Nanobody edits against adenosylmethionine decarboxylase, worked round by round

The target is adenosylmethionine decarboxylase from Actinomyces, and the sequence used may be one domain of it.

Target sequence: MRAGICSVTYGFHGAQHDRLNDPGLVHAALVEAAASAGLTAVASTHHAFEPQGLSAVVLLSESHIAAHTWPETGRAYVTLTSCKAMSRRAIEALGEQLAARLGASGVESRAVSLSEEGPR

Starting nanobody, the first parent sequence: QVQLQESGGGLVQAGGSLRLSCAASGSTFSIVYMGWYRQAPGKEREQVAGIMRDGRATYADSVKGRFTISRDNDTVYLQMNSLKPEDTAVYYCAALAQLVDRPNLFFQYWGQGTQVTVSS

In silico complex, binder last:
């Protein structure tokens, strides 16, 4: 049942400098995360900042997942918008998966859901 | 464009083994990530395993210890041991390709799928 939209924001800390500044790794981590959420990646792109840091976005069939990284502080921010419902447990597991790929020591998340109509 | 050719599927008895392979071909791309996904009838596609250019691999919990992903250049393999009837599915190869001429652009490509059937 797809009655609405869920957006999840993840904040990572203690992530490894070299991973946060590696475009291939960041793109792959986002594609893996989308797959774990049952979403299909189509294409992605990024911008690399001087002297370091990335803003990346993965276009999904019906939504997106994006990342912004600060290698100098070991921080990253990932936003996933999904047309599929995600349980709290699934949201947390996805955050831990991303943390493992980025080498982060911690992750926190907040989710926002919008629905046009409640149950009848 | 990247073309993916899968092979190695077939019919096998429970407890048996199969080895899937997938070769990526195409010019003007660098393959940064390759993976295997599967889809059983009436179910959503799920990630089975993935491997980065540098050899780092991930596995779905349901296949850990039984399946091994490996990569030789732009060819990925999936060694499937101790197969169970619930492993029956169409297995798809996927590759995340980075454009050599436009290295900020990445595309996801899919193979045609190969059937794996595990009988009791």
């Amino acid at each position: 049942m797809r009655a609405g939209i869920c957006s999840v924001t993840y904040g990572f800390h203690g992530a490894q400098h070299d991973r946060l500044n590696d475009p291939g790794l960041v793109h792959a981590a986002l594609v893996e995360a989308a797959a774990s959420a049952g979403l299909t990646a189509v294409a992605s792109t990024h911008h690399a900042f001087e002297p370091q840091g990335l803003s990346a976005v993965v276009l999904l069939s019906e939504s997106h997942i994006a990342a912004h990284t600060w290698p100098e502080t070991g921080r990253a921010y990932v936003t996933l918008t999904s047309c599929k419902a995600m349980s709290r447990r699934a949201i947390e597991a996805l955050g831990e998966q991303l943390a493992a790929r980025l080498g982060a020591s911690g992750v926190e998340s907040r989710a926002v859901s919008l629905s046009e109509e409640g149950p009848r | 464009q990247v073309q993916l050719q899968e092979s190695g599927g077939g019919l096998v008895q429970a407890g048996g083994s199969l080895r899937l392979s997938c070769a990526a071909s195409g010019s003007t791309f660098s393959i940064v990530y390759m993976g295997w996904y599967r889809q059983a009838p009436g179910k959503e596609r799920e990630q089975v395993a993935g491997i980065m250019r540098d050899g780092r691999a991930t596995y779905a919990d349901s296949v850990k210890g039984r399946f091994t992903i490996s990569r030789d250049n732009d060819t990925v393999y999936l060694q499937m041991n101790s197969l169970k009837p619930e492993d029956t599915a169409v297995y798809y190869c996927a590759a995340l390709a980075q454009l050599v001429d436009r290295p900020n652009l990445f595309f996801q490509y899919w193979g045609q799928g190969t059937q794996v059937t595990v009988s009791s």

All structures here are computed models, and the effects on binding are estimates drawn from them, untested by experiment. Residues are numbered sequentially along each chain.

Round 1. Is binding to the target predicted to be worse or better with F106→S, an edit in CDR3 of the binder?
Result: Worse, by prediction, so the parent sequence stays as it is. In the parent, the binder's F106 packs against G24 and H27 of the target, and its backbone pairs with that of the target's S44. The model gives S106 no dependable placement, so its new contacts can't be read. A likely reason is size: serine is small and polar, and can't replace the broad greasy surface of phenylalanine.

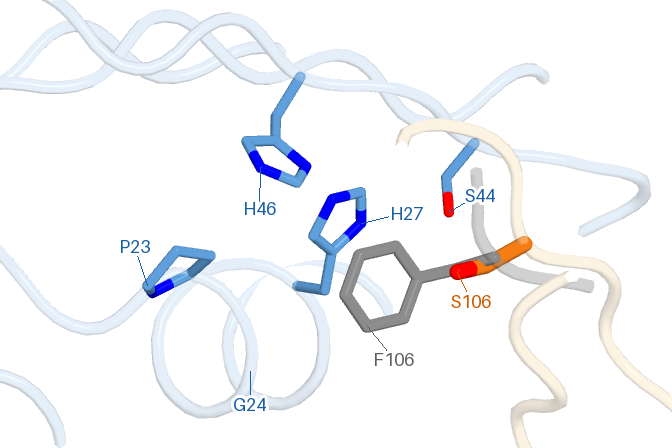
Close-up of F106→S, with the old side chain in gray, the new one in orange and the target's P23, G24, H27, S44 and H46 in blue. The close-ups each come from a single predicted structure, whose polar contacts are dashed; the description keeps to bonds found in a majority of the models.

Round 2. Is complex formation with the target predicted to be favoured or disfavoured by F106→Q, at the same CDR3 position?
Result: Disfavoured, and strongly so in the prediction; the parent sequence is kept. The contacts at stake are again the packing on the target's G24 and H27 and the backbone pairing with S44. Q106 isn't placed reliably either. Glutamine is longer than serine but still polar, which suggests that length alone doesn't make up for a lost hydrophobic ring.

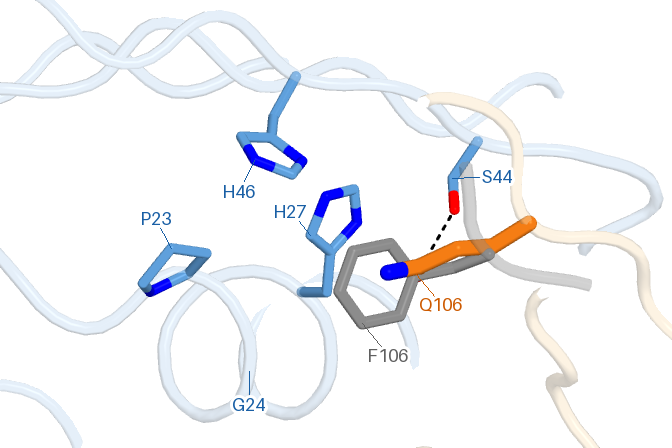
Close-up of F106→Q, with the target's P23, G24, H27, S44 and H46 drawn.

Round 3. Tell me plainly whether F106→L, again in CDR3, is predicted to help or harm the binder's binding.
Result: Neither, really; the predicted binding is about the same, and the parent sequence remains. L106 still packs on the target's H27 and keeps the backbone pairing with S44, but gives up G24. Nearby, the binder's V32 now packs on G24 and its Q47 on E32, while its L96 lets go of A28. Leucine is hydrophobic like phenylalanine, which probably explains why it is tolerated where serine and glutamine were not.

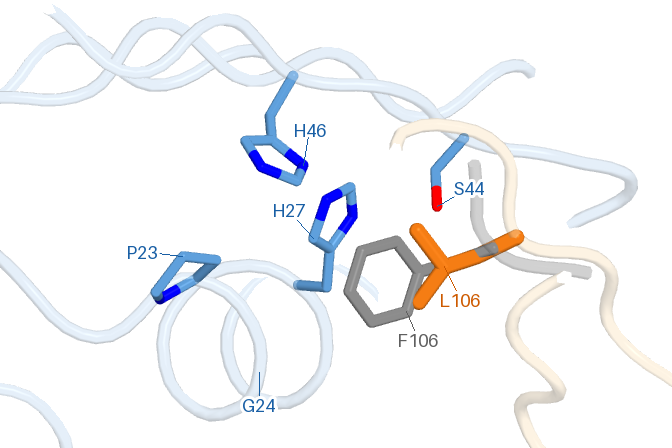
Close-up of F106→L, with the target's P23, G24, H27, S44 and H46 drawn.

Round 4. Tighter or looser predicted binding after N104→V and F106→L, made together in CDR3?
Result: Looser, by a wide margin in the prediction, and neither edit is carried forward. In the parent, the binder's N104 packs on the target's H46, pairs with it backbone to backbone, and uses its own backbone to hydrogen-bond T45. With both edits, neither new residue is modelled with confidence. F106→L alone made little difference, so suspicion falls on N104→V or on the combination. Valine can't offer the polar side chain that asparagine has.

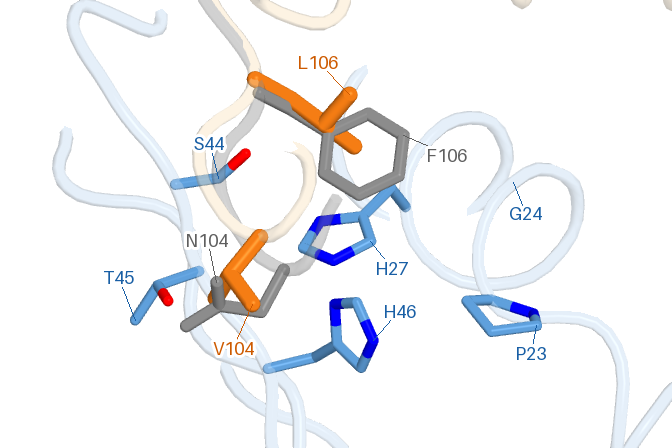
Close-up of N104→V and F106→L, with the target's P23, G24, H27, S44, T45 and H46 drawn.

Round 5. I would like to ask, if you don't mind, whether T58→E, in CDR2, is predicted to be bad news for the binding of the binder.
Result: Yes, it's bad news, by prediction, and the parent sequence is unchanged. The binder's T58 hydrogen-bonds both E32 and R101 of the target. E58 has no trustworthy position in the model. Its negative charge would suit R101 but clash with E32, and that repulsion is a plausible cause of the loss.

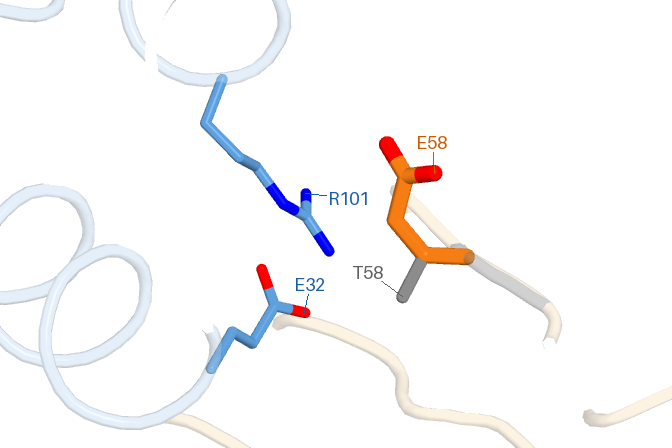
Close-up of T58→E, laid onto the earlier design's pose, with the target's E32 and R101 drawn.

Round 6. Is binding to the target predicted to be worse or better with Y33→K, in CDR1?
Result: Worse, and by a large predicted step, so the edit is dropped. The binder's Y33 packs on the target's A28 and E32 and also hydrogen-bonds E32. Lysine might be expected to pair with that acidic residue, yet the model can't settle K33 anywhere. The likely lesson is that a positive charge doesn't pay for the lost aromatic ring.

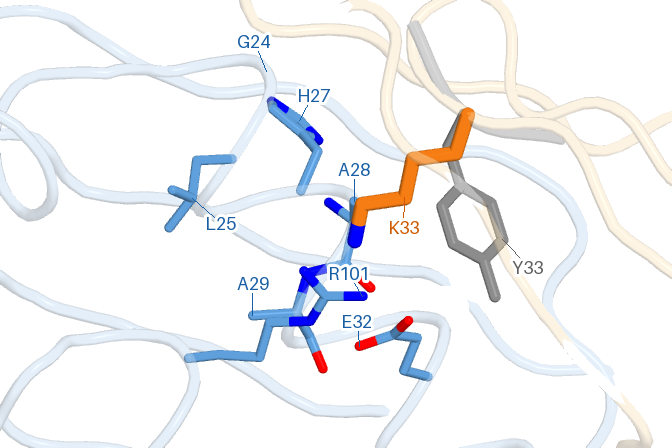
Close-up of Y33→K, laid onto the earlier design's pose, with the target's G24, L25, H27, A28, A29, E32 and R101 drawn.

Round 7. Is complex formation with the target predicted to be favoured or disfavoured by M52→Q in CDR2 together with L96→V in CDR3?
Result: Disfavoured, heavily so in the prediction, and the parent sequence is retained. The binder's M52 packs on the target's R101, and its L96 on H27, A28 and V31. Neither Q52 nor V96 is placed with confidence. One edit swaps a hydrophobic side chain for a polar one and the other trims a hydrophobic one, so both may cost packing. The round can't say which matters more.

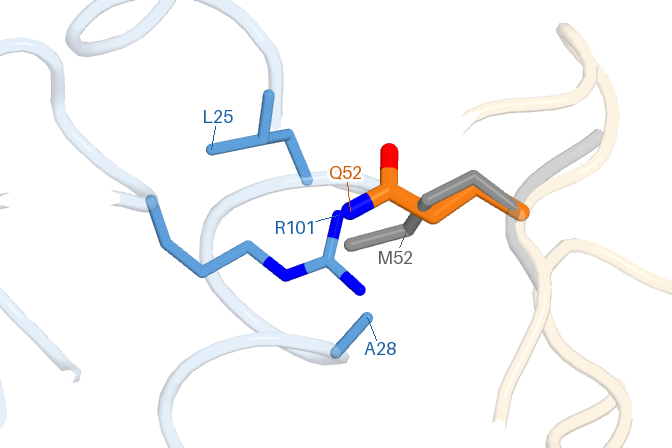
Close-up of M52→Q, laid onto the earlier design's pose, with the target's L25, A28 and R101 drawn.

Round 8. Tell me plainly whether R56→D, in CDR2, is predicted to help or harm the binder's binding.
Result: Harms, by prediction, and the parent sequence holds. The outcome is surprising, because the binder's R56 sits close to two target residues of like charge, R19 and R101, and aspartate should be attracted to them. D56, however, has no reliable place in the model, and the contacts don't explain the loss.

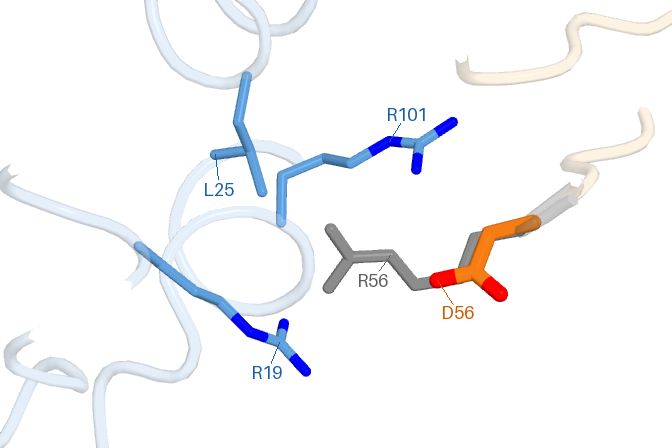
Close-up of R56→D, laid onto the earlier design's pose, with the target's R19, L25 and R101 drawn.

Round 9. Tighter or looser predicted binding after N104→S, in CDR3?
Result: Neither, really; the prediction barely moves, and the edit isn't adopted. S104 keeps the backbone hydrogen bond to the target's T45 and the backbone pairing with H46. It adds a side-chain hydrogen bond to T45 but no longer packs on H46. Elsewhere, the binder's T58 trades its hydrogen bond to R101 for packing. Serine is smaller than asparagine but also polar, which may be why it is accepted.

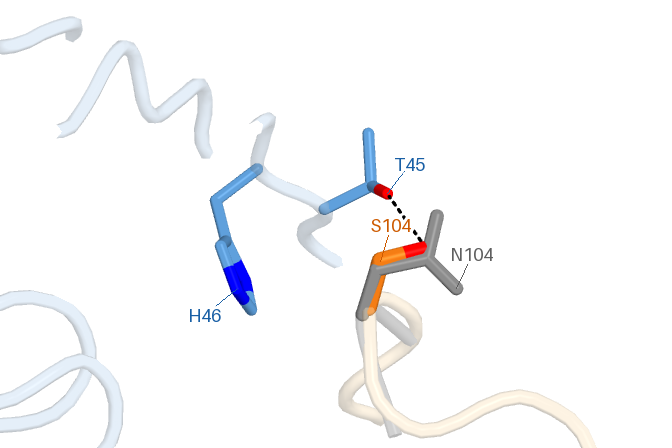
Close-up of N104→S, with the target's T45 and H46 drawn.

Round 10. I would like to ask, if you don't mind, whether P103→Q and F106→L, both in CDR3, are together predicted to be bad news for the binding of the binder.
Result: No, neither good nor bad; predicted binding is about the same, and the parent sequence goes on unedited. The binder's P103 only grazes the target's H46, and Q103 has no lasting contact at all. L106 behaves as it did alone, packing on H27 and pairing with S44 through the backbone. A position with so little contact probably has little to lose.

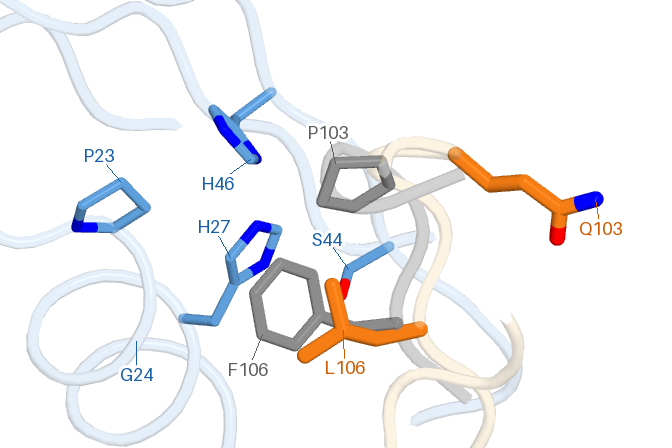
Close-up of P103→Q and F106→L, with the target's P23, G24, H27, S44 and H46 drawn.

Round 11. Is binding to the target predicted to be worse or better with T58→S, in CDR2?
Result: Better, by prediction, and S58 joins the parent sequence. S58 makes the same hydrogen bonds as T58 did, to the target's E32 and R101. Serine keeps the hydroxyl and drops a methyl group, so it preserves the polar contact, but the contacts themselves don't show where the gain comes from.

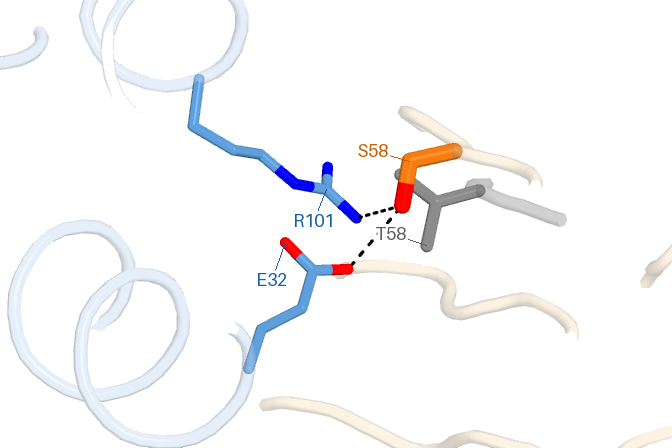
Close-up of T58→S, with the target's E32 and R101 drawn.

Round 12. Is complex formation with the target predicted to be favoured or disfavoured by R56→S in CDR2 together with F106→Y in CDR3?
Result: Favoured, by a large predicted margin, and both edits enter the parent sequence. The binder's R56 sat near the like-charged R19 of the target; S56 instead hydrogen-bonds R101. Y106 keeps all of F106's contacts: packing on G24 and H27, and backbone pairing with S44. Around them, the binder's Y33 gains packing on V31, Q108 on V42 and W110 on T40, while S58 loses its bond to R101 and L96 its packing on A28. Removing a charge clash may contribute, but the two edits were never separated, so neither can claim the gain.

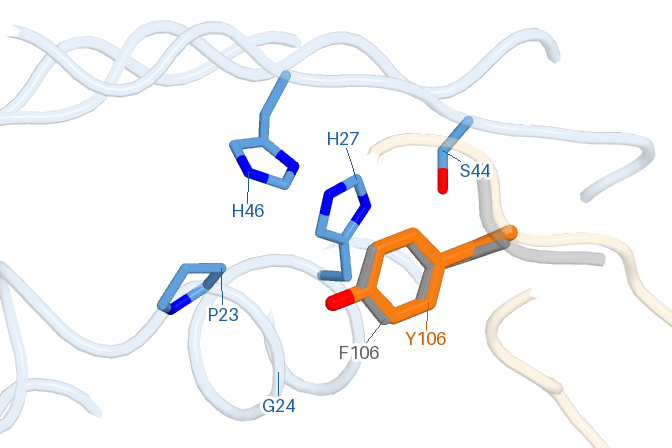
Close-up of F106→Y, with the target's P23, G24, H27, S44 and H46 drawn.

Round 13. Tell me plainly whether N104→L, in CDR3, is predicted to help or harm the binder's binding.
Result: Harms, by prediction, and N104 stays in the parent sequence. L104 packs on the target's H46 and keeps the backbone hydrogen bond to T45, but loses the side-chain bond to T45 and the backbone pairing with H46. The binder's Y106 also lets go of G24, and W110 of T40. Leucine has no polar group to offer here, which fits the tolerance of serine at this position.

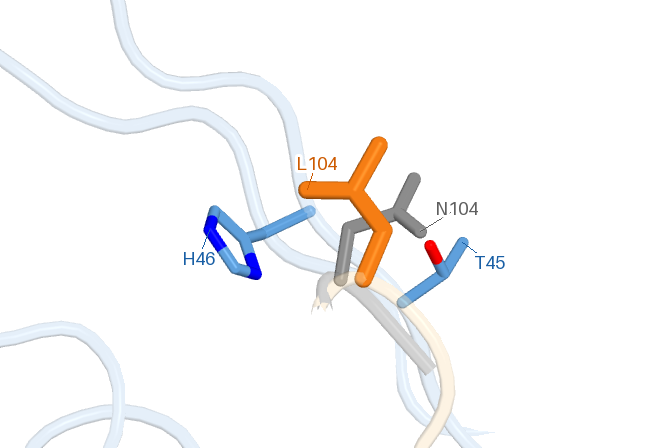
Close-up of N104→L, with the target's T45 and H46 drawn.

Round 14. Tighter or looser predicted binding after M52→F, in CDR2?
Result: Tighter, by prediction, and F52 becomes part of the parent sequence. M52 packs on the target's A28, A29 and R101. F52 keeps all three and adds L25 and E32, and the binder's N104 now packs on H46. A broad aromatic ring probably covers this mostly hydrophobic patch better than the flexible methionine chain.

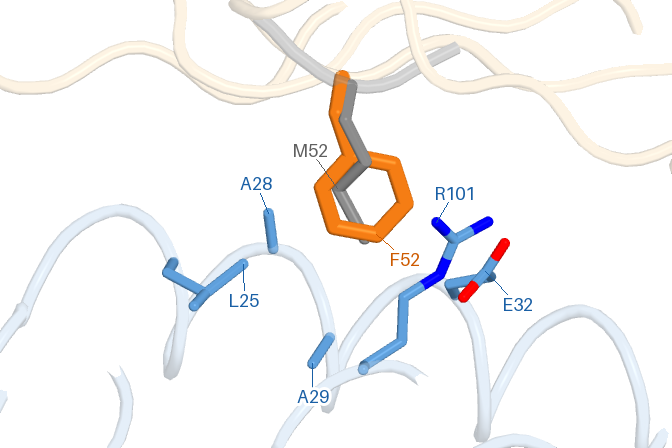
Close-up of M52→F, with the target's L25, A28, A29, E32 and R101 drawn.

Round 15. I would like to ask, if you don't mind, whether F107→V, in CDR3, is predicted to be bad news for the binding of the binder.
Result: No, neither good nor bad; the prediction is about level, and F107 remains. F107 packs on the target's A43, whereas V107 makes only slight contact with V42 and A43. The ring seems to contribute little at this spot, since losing its packing costs nothing noticeable.

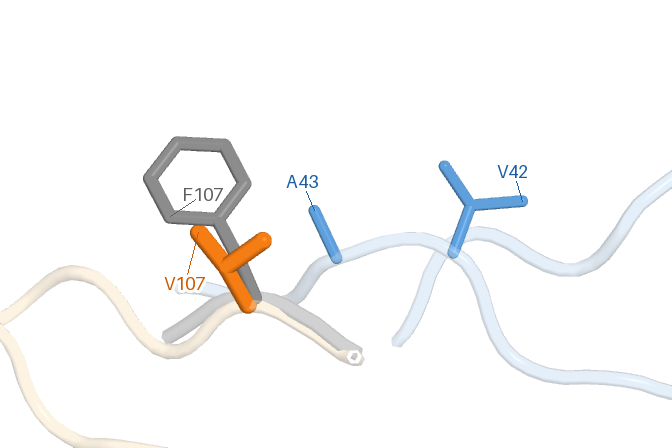
Close-up of F107→V, with the target's V42 and A43 drawn.

Round 16. Is binding to the target predicted to be worse or better with L105→V, in CDR3?
Result: Neither; it is predicted to be essentially unchanged, and the parent sequence keeps L105. Leucine and valine alike just brush the target's S44 and T45, though the binder's N104 gains a backbone hydrogen bond to H46. Swapping one hydrophobic side chain for a slightly smaller one probably matters little where contact is so light.

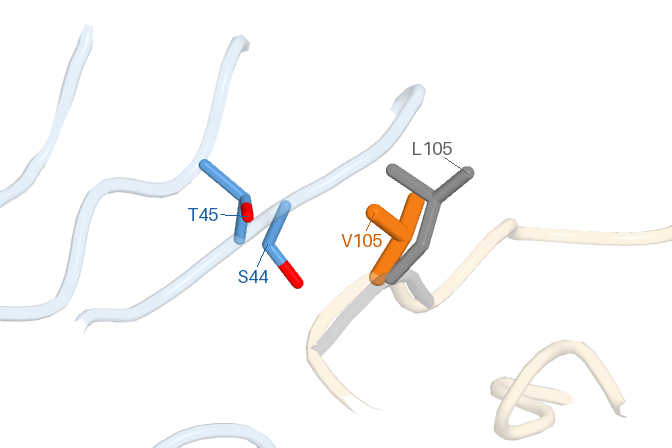
Close-up of L105→V, with the target's S44 and T45 drawn.

Round 17. Is complex formation with the target predicted to be favoured or disfavoured by Y33→D, in CDR1?
Result: Disfavoured, by a large predicted margin, and Y33 is kept. Y33 packs on the target's A28, V31 and E32. D33 holds on to A28 and forms a salt bridge with R101, but sits near the like-charged E32. The binder's F52 also loses A29, E32 and R101, gaining only G24, while R53 forms a salt bridge with D22 and L96 regains A28. The new salt bridges evidently don't compensate in the prediction; lost aromatic packing and repulsion from E32 are the likely costs.

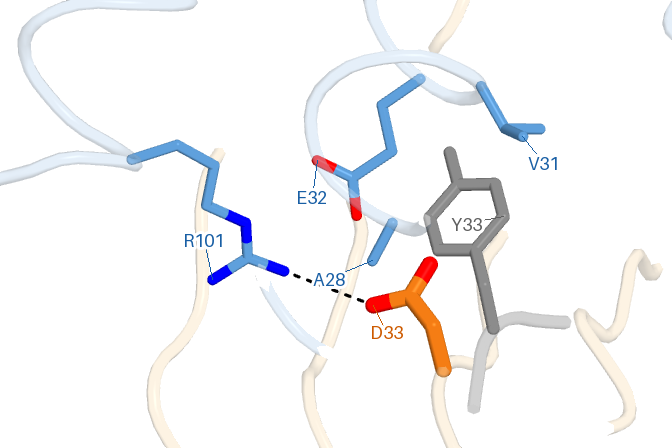
Close-up of Y33→D, with the target's A28, V31, E32 and R101 drawn.

Round 18. Tell me plainly whether Y33→L, in CDR1, is predicted to help or harm the binder's binding.
Result: Harms, by prediction, though less severely than lysine or aspartate did, and the parent sequence keeps Y33. L33 still packs on the target's A28 and E32 but loses V31. Leucine is hydrophobic but lacks the aromatic ring, which suggests that greasiness alone only partly replaces tyrosine.

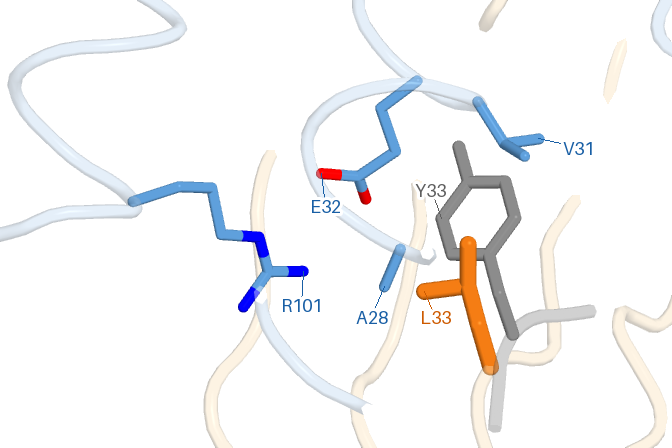
Close-up of Y33→L, with the target's A28, V31, E32 and R101 drawn.

The best design overall is therefore the parent sequence from round 14, which carries M52→F, R56→S, T58→S and F106→Y. It is predicted to bind far better than the starting nanobody, and its interface is modelled with confidence.

Final sequence: QVQLQESGGGLVQAGGSLRLSCAASGSTFSIVYMGWYRQAPGKEREQVAGIFRDGSASYADSVKGRFTISRDNDTVYLQMNSLKPEDTAVYYCAALAQLVDRPNLYFQYWGQGTQVTVSS

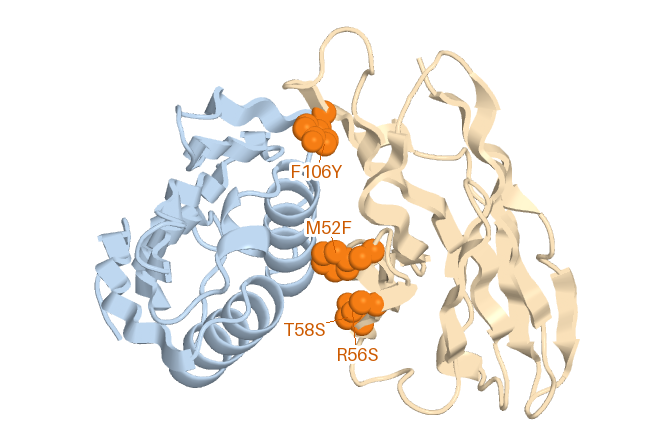
The whole final complex, with the target in pale blue, the binder in pale orange and the side chains that differ from the start shown as orange spheres.

What does this target want from a binder? The predictions favor aromatic side chains against its helical surface. At position 33, tyrosine outperforms lysine, aspartate and leucine, so both charge and loss of the ring are best avoided. At 52, phenylalanine spreads over L25, A28, A29, E32 and R101 of the target; glutamine fared badly there, but only alongside L96→V. At 106, facing G24 and H27, a large hydrophobic or aromatic residue is needed, and serine and glutamine should be avoided. Tyrosine looks promising there, though it was tried only together with R56→S.

Near the target's E32 and R101, small hydroxyl side chains suit the binder. Serine at 58 is favored over threonine, and glutamate is disfavored. Serine at 56 belongs to a successful pair, while aspartate is disfavored for reasons the contacts leave open. Along the target's strand, position 104 favors a small polar residue, asparagine or serine, over leucine and probably valine, and its backbone contacts with T45 and H46 are worth protecting. Positions 105 and 107 tolerate valine, and 103 appears tolerant too, so they are poor places to look for large gains.